How can a helical binder hold a surface that offers mostly small side chains, bordered by charges of both signs? That is the problem at this site on a P-II family nitrogen regulator from Methylococcus. All structures here are models, and every gain, loss or lack of change is a computational estimate rather than a measurement.

Target sequence: MKLVTAIISSHKLDEAREALLDIGATGLTVSRILGDGFERHGPRTDDCLLKLEILAAERLADTVVASIIGILGTEAADDARILVFEPEQAVRIRTLEIGDEAIG

Starting binder: DEEEDEEFEELADEIVEAAEEEVERVIRAAPLSDEEKKERIERFERFIRALSDAFLRQMREADEDGSEDLDDIVEWFQEDLSNASDAFLRRLQ

Co-folded model of the target and the binder:
């Protein structure tokens, strides 16, 4: 099991969701990246950043990363980063299941 | 070893070649504008390069560790490429 994280521009979200869904990645969480807590007067920040978190099966993780790279392109902001983590344990809070979704 | 790295790169190129030709052929034939065709081809090419880079890293690590998993890594790459290519084609509207 891998956790794949990426920071993308908000206008890329729909493409990312479609691409991830097509390759079978279903554990997608999206969070908005907010500023430093001080509202600033200046150019608009309509292109806000989103944090994607994808919990994926071990073998699917590389395909998830490749899909994100394909969407971002070389014209994307240089701040785009993809991190891949190996969680030591994942537990579903509602059922306390670990691993498979076996429902008795 | 540079010679083994080149062999892995040639293998990756051989595996992706047929998929690239097929996907790009279908995109070029699709009822899309020239700009949309270009964007989808570029997206697929970036995906292929990234997936190939991941494959090469896995191959090099397994080879350096003396792992017996090389054949499995190749089969997984071929399967993932095939599944992703099919999904990419389904998104052609």
């Amino acid at each position: 099991m891998k956790l794949v994280t990426a920071i993308i521009s908000s206008h890329k979200l729909d493409e990312a969701r479609e691409a991830l869904l097509d390759i079978g990645a279903t554990g997608l969480t999206v969070s908005r990246i907010l500023g430093d807590g001080f509202e600033r007067h200046g150019p608009r920040t309509d292109d806000c950043l989103l944090k994607l978190e994808i919990l994926a099966a071990e073998r699917l993780a590389d395909t998830v990363v490749a899909s994100i790279i394909g969407i971002l392109g070389t014209e994307a902001a240089d701040d785009a980063r993809i991190l891949v983590f190996e969680p030591e344990q994942a537990v579903r809070i509602r059922t306390l299941e670990i691993g498979d979704e076996a429902i008795g | 070893d540079e010679e083994e790295d080149e062999e892995f790169e040639e293998l990756a190129d051989e595996i992706v070649e047929a998929a690239e030709e097929e996907v790009e052929r279908v995109i070029r034939a699709a009822p899309l504008s020239d700009e949309e065709k270009k964007e989808r081809i570029e997206r697929f090419e970036r995906f292929i390069r990234a997936l190939s880079d991941a494959f090469l890293r896995q191959m090099r690590e397994a080879d350096e560790d003396g792992s017996e998993d090389l054949d499995d890594i190749v089969e997984w790459f071929q399967e993932d490429l095939s599944n992703a290519s099919d999904a990419f084609l389904r998104r052609l509207q």

The binder meets the target with its second and third helices. Each mutant is made from and compared with the working design, the best so far, and substitutions always refer to the binder.

## Position 43

What happens when R43F puts an aromatic ring in helix 2? Predicted binding is essentially unchanged, and the starting binder remains the working design. R43 forms a salt bridge with target E15 and rests against G70. Phenylalanine gives up the bridge but touches both G70 and I71, so nonpolar contact may offset the lost charge pair.

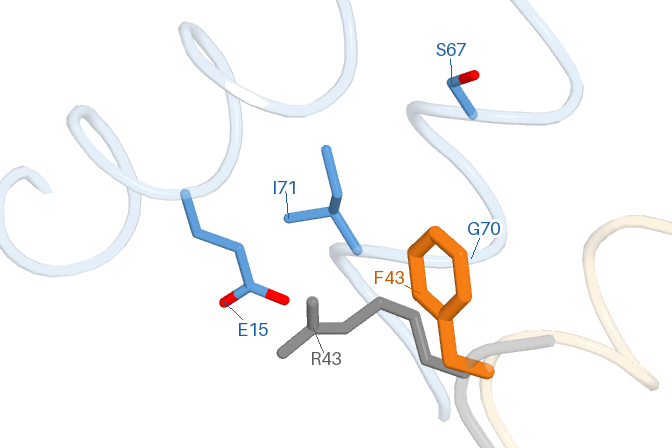
R43F near target E15, S67, G70 and I71, with the old side chain gray, the new one orange and target residues blue. The close-ups each come from a single predicted structure, whose polar contacts are dashed; some don't hold up in repeat predictions, and the text doesn't count them.

## Leucine at 43

How does R43L compare? It ranks far worse and is dropped. Leucine cannot pair with target E15, and the mutant has no reliable placement on the target. Since phenylalanine also lacks charge, that loss alone is an insufficient explanation; perhaps leucine covers target G70 and I71 less well than a ring.

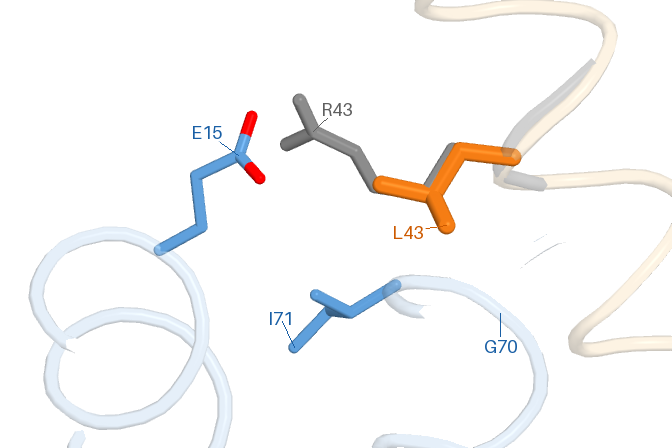
R43L laid onto the earlier design's pose, with target E15, G70 and I71.

## Positions 76 and 83

What does W76Y+N83K do in helix 3? Predicted binding is improved, and this becomes the working design. Tyrosine lies against target R59 as tryptophan did, while K83 brings a like charge near R59 where asparagine had no steady contact. Elsewhere, binder D80 gains packing and a hydrogen bond with target T63, binder F47 leaves T63, and binder R90 pairs with target D22. These new polar contacts may outweigh the repulsion, but neither substitution can be credited alone.

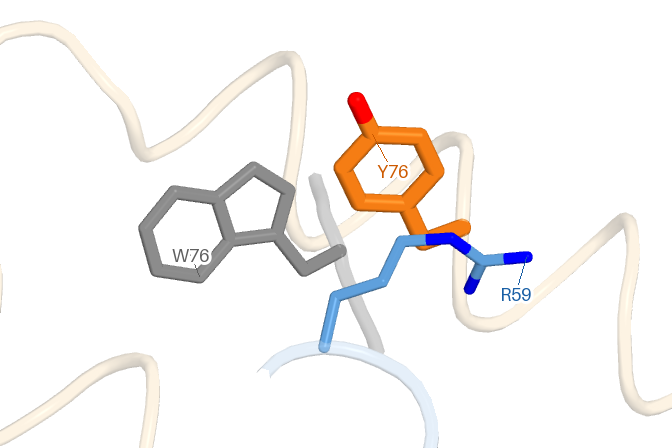
W76Y beside target R59.

## Positions 46 and 57

Can tyrosines stand in for arginines in R46Y+R57Y? The calculation strongly disfavors the pair, which is discarded. R46 lay over target G70 and G73 and hydrogen-bonded to the G70 backbone, while R57 formed a salt bridge with target D62. Tyrosine lacks arginine's charge and flexibility, which may explain why no dependable complex emerges, though either substitution could be responsible.

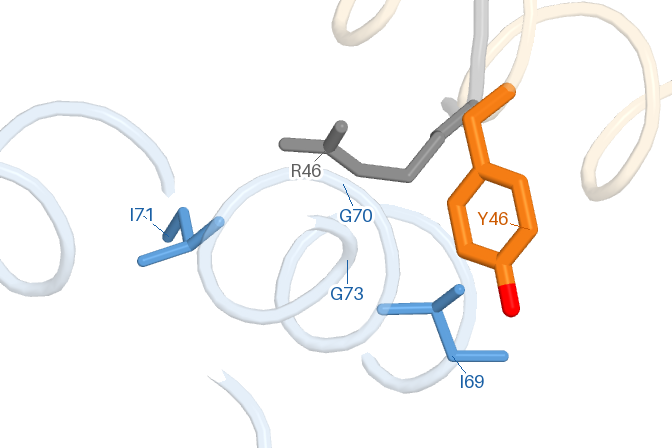
R46Y near target I69, G70, I71 and G73.

## Position 50

What follows from lengthening a helix 2 side chain with A50M? Predicted binding is greatly reduced, so alanine stays. Its methyl group sits against target A66 and I69, whereas the mutant cannot be placed with confidence. The helices probably approach too closely here to admit methionine.

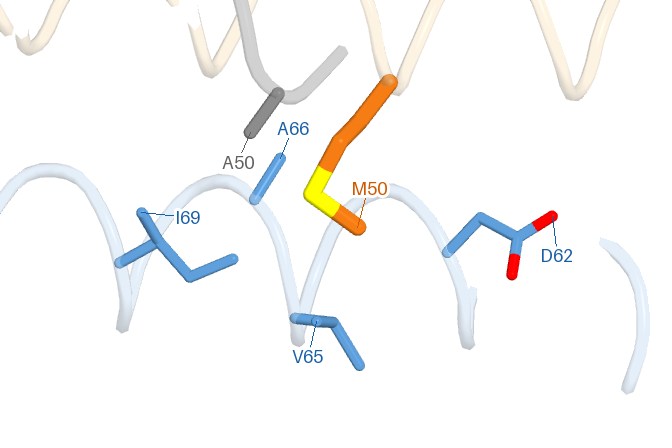
A50M among target D62, V65, A66 and I69.

## Positions 80 and 91

How does D80N+R91E fare? It ranks far worse, with no trustworthy pose, and is set aside. D80 paired with target R59 and hydrogen-bonded to T63; R91 touched target A19 and paired with D22. Neutralizing the first and reversing the second removes charge complementarity on helix 3, a plausible cause that cannot be divided between them.

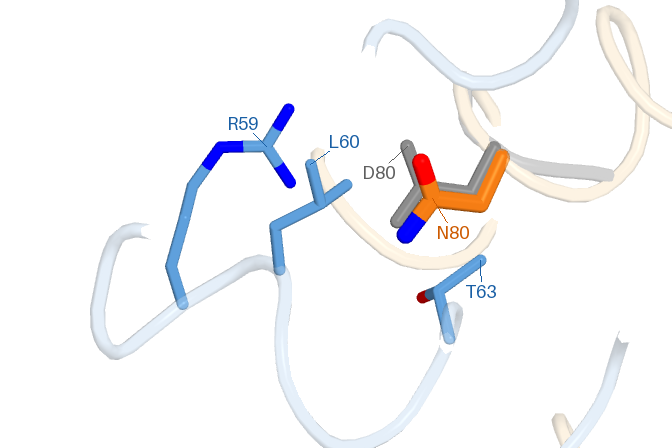
D80N laid onto the earlier design's pose, with target R59, L60 and T63.

## Positions 43 and 90

What is the effect of R43M+R90N? This mutant is heavily disfavored and is not kept. R43 formed a salt bridge with target E15, and R90 with target D22. Neutral side chains can make neither, and the binder's position becomes uncertain. The earlier tolerance of R43F cautions against blaming the E15 bridge alone.

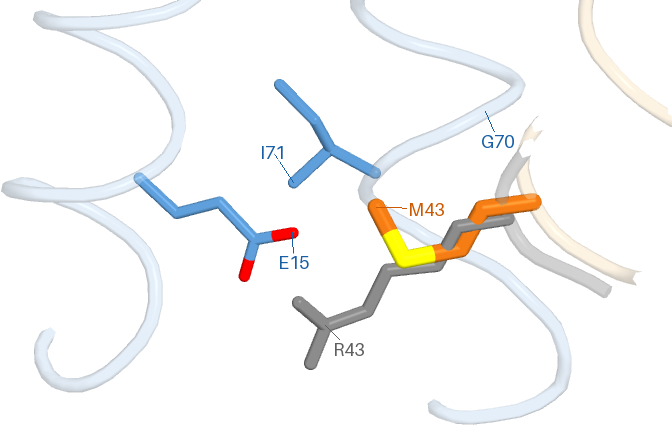
R43M near target E15, G70 and I71.

## Positions 50 and 76

Where does A50G+Y76E rank? Far below the working design, which stands. Glycine removes the methyl that met target A66 and I69, and glutamate replaces the ring lying against target R59. Although glutamate could in principle attract R59, no convincing pose results. Lost packing at either position, or a less stable helix, could be the reason.

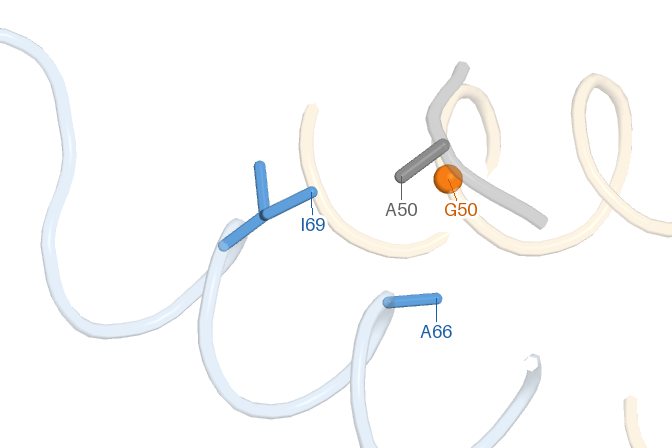
A50G laid onto the earlier design's pose, with target A66 and I69.

## Positions 50 and 80

What do the rings of A50Y+D80F bring? Predicted binding falls sharply, and the mutant is dropped without a well-defined pose. Tyrosine probably crowds target A66 and I69, where alanine fitted. Phenylalanine also cannot reproduce D80's salt bridge to target R59 or hydrogen bond to T63, so both substitutions are suspect.

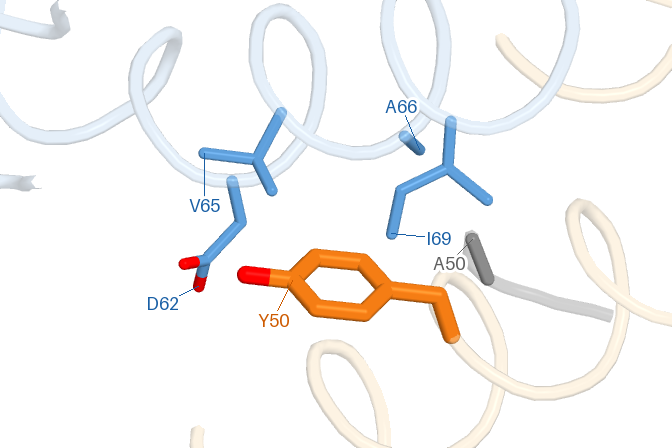
A50Y among target D62, V65, A66 and I69.

## Position 87

What comes of removing a methyl group with A87G? The calculation strongly favors it, making it the new working design. Alanine pressed against target D22, which glycine only grazes. Meanwhile, binder R46 trades its contacts with target G70 for one with T74, and binder R43 loses packing on target E15 but keeps the salt bridge. The contacts do not readily explain so large a gain; extra room beside D22 may let the binder settle better.

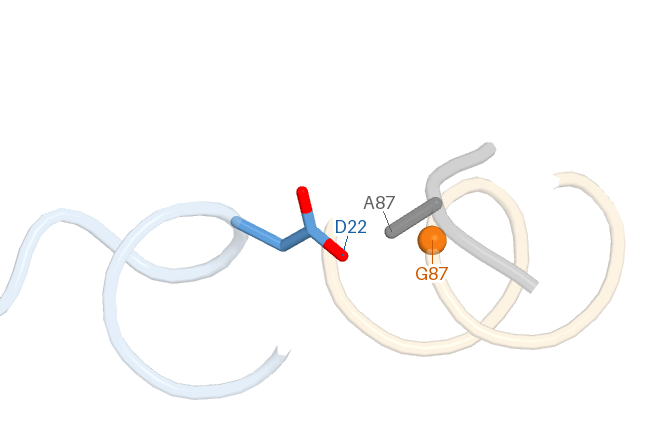
A87G beside target D22.

## Positions 58 and 89

Does Q58R+L89I shift the ranking? It ranks about the same and is not adopted. Q58 hydrogen-bonded to target D62, whereas arginine merely brushes target R59, and position 89 has no steady target contact either way. Binder R57 also loses its bridge to D62, while binder R46 returns to target G70. These changes may balance, or the D62 contacts may contribute little.

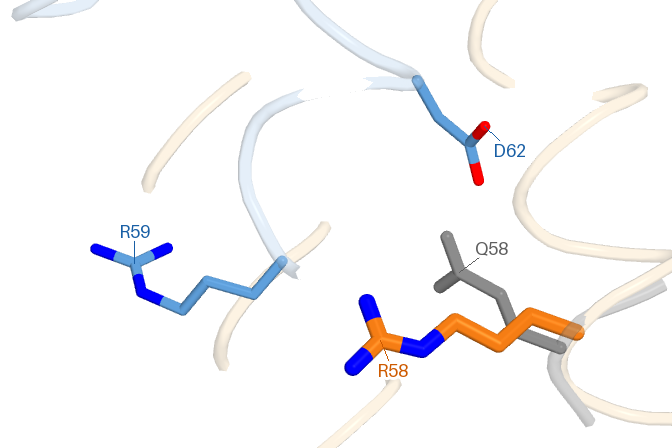
Q58R near target R59 and D62.

## Positions 36 and 43

How is E36T+R43F judged? Predicted binding is reduced, so the working design stays. Neither residue at 36 steadily touches the target. F43 lies against target E15, G70 and I71, escaping arginine's like-charge approach to target K12 but forfeiting the E15 salt bridge. That trade may be unfavorable here, though this pair does not isolate it.

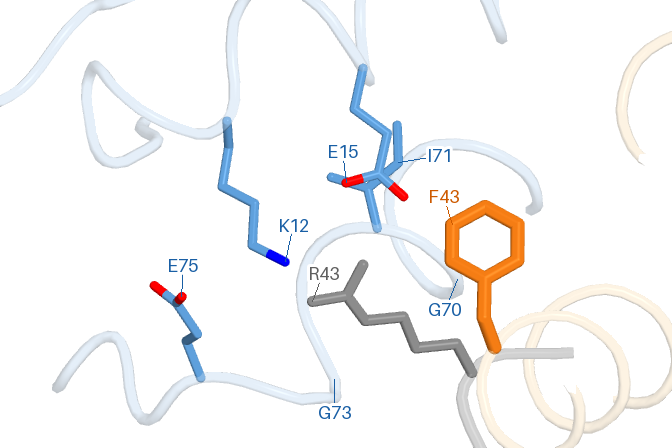
R43F with target K12, E15, G70, I71, G73 and E75.

## Position 55

What does the added hydroxyl of F55Y do? The effect on predicted binding is negligible, and phenylalanine is retained. F55 has no steady target contact, and tyrosine only skims target R59 and T63. Binder R91 gains a bridge to target E18 and leaves A19, and binder R46 returns to target G70, without net benefit. Position 55 appears peripheral.

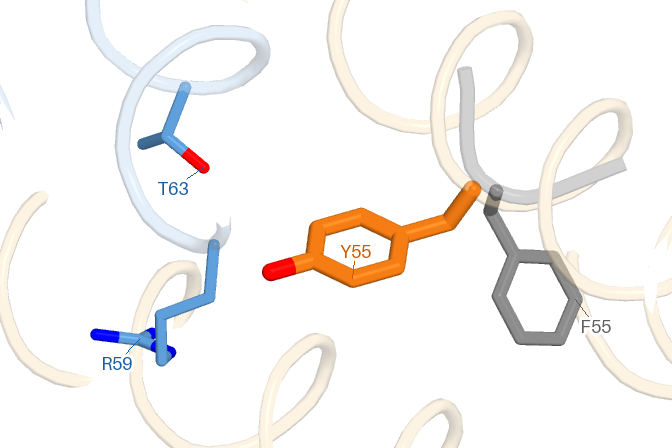
F55Y near target R59 and T63.

## Positions 43 and 82

What about R43F+S82D? The mutant ranks worse and is passed over. Position 82 makes no steady target contact before or after. F43 again exchanges the bridge to target E15 for packing on E15, G70 and I71, making it the likelier cause, although aspartate could act indirectly.

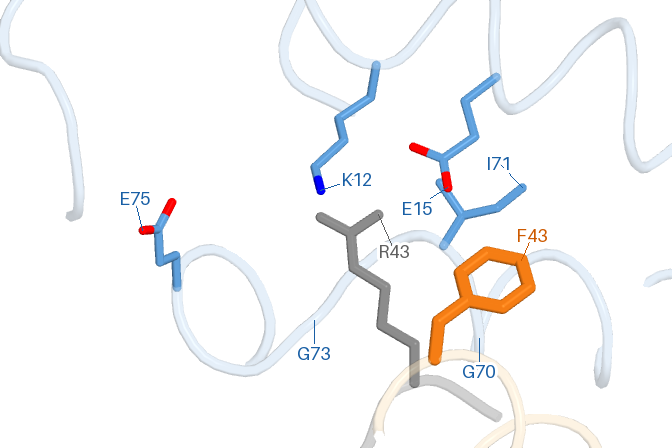
R43F beside target K12, E15, G70, I71, G73 and E75.

## Position 43 revisited

How does R43F alone behave in the present working design? It is disfavored by the calculation, and arginine stays. The ring again touches target E15, G70 and I71 without a salt bridge, while binder R46 leaves target T74 for G70 and binder R91 leaves target A19. R43F thus suffices for a loss here, despite being neutral in the starting binder: a substitution's value depends on the rest of the design.

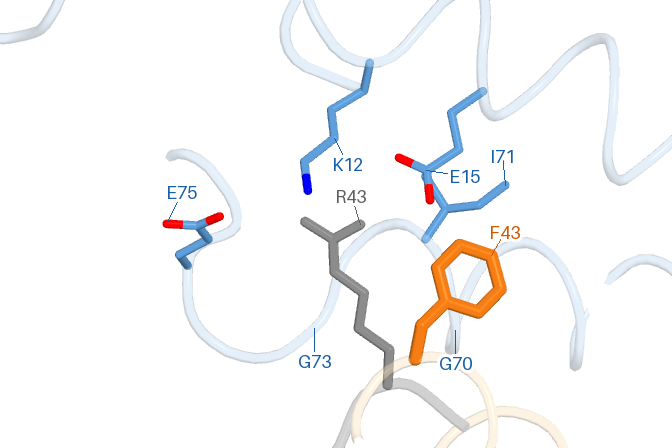
R43F among target K12, E15, G70, I71, G73 and E75.

## Position 80

What results from D80P in helix 3? Predicted binding is reduced, and the substitution is not carried forward. Proline still touches target T63, but the hydrogen bond to it and the salt bridge to target R59 disappear. Those losses probably matter, and proline may also distort the helix.

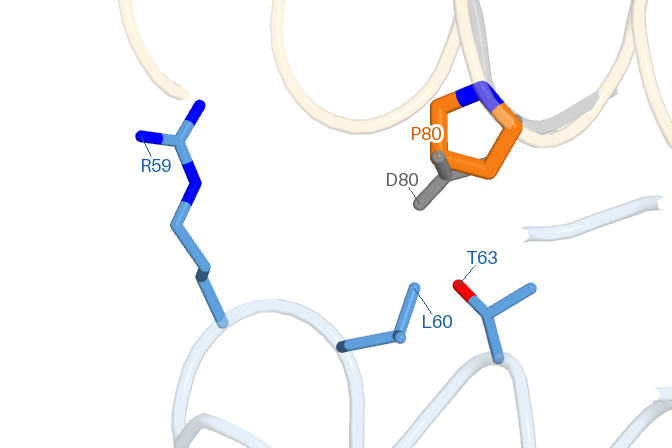
D80P near target R59, L60 and T63.

## The design and its target

The best design carries W76Y+N83K+A87G. It ranks far better than the start, and its interface is predicted with confidence.

Final binder: DEEEDEEFEELADEIVEAAEEEVERVIRAAPLSDEEKKERIERFERFIRALSDAFLRQMREADEDGSEDLDDIVEYFQEDLSKASDGFLRRLQ

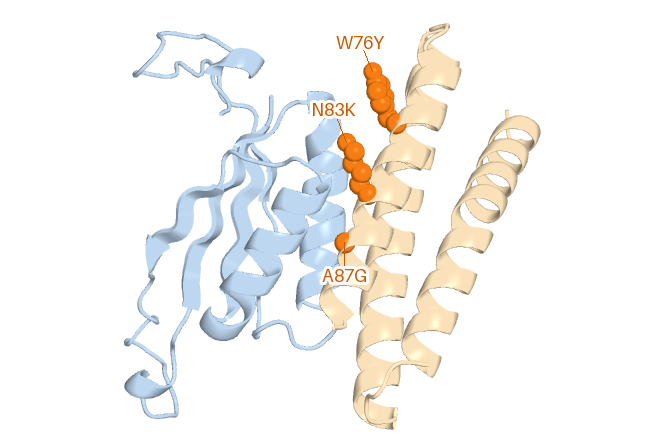
The final complex, with the target pale blue, the binder pale orange and side chains that differ from the start as orange spheres.

The predictions favor a close nonpolar center, with binder F47, A50 and L51 around target A66. Alanine suits position 50: methionine is strongly disfavored, as are pairs containing tyrosine or glycine there. At 87, beside target D22, glycine is preferred to alanine.

Around that center, the models favor complementary charges: binder R43, joined by R40, at target E15; R90 and R91 at target D22; and D80 at target R59 and T63, with Y76 lying against R59. Binder R46 reaches the target loop at G73 and T74. Support for keeping R46, Y76, R90 and R91 comes from paired substitutions, so their individual worth is uncertain. Binder R57 and Q58 meet target D62, but those contacts appear more negotiable.

The predictions argue against bulk at 50, proline at 80, hydrophobic replacements for R43 in the final design, and stripping away the charges that face the target's charged border.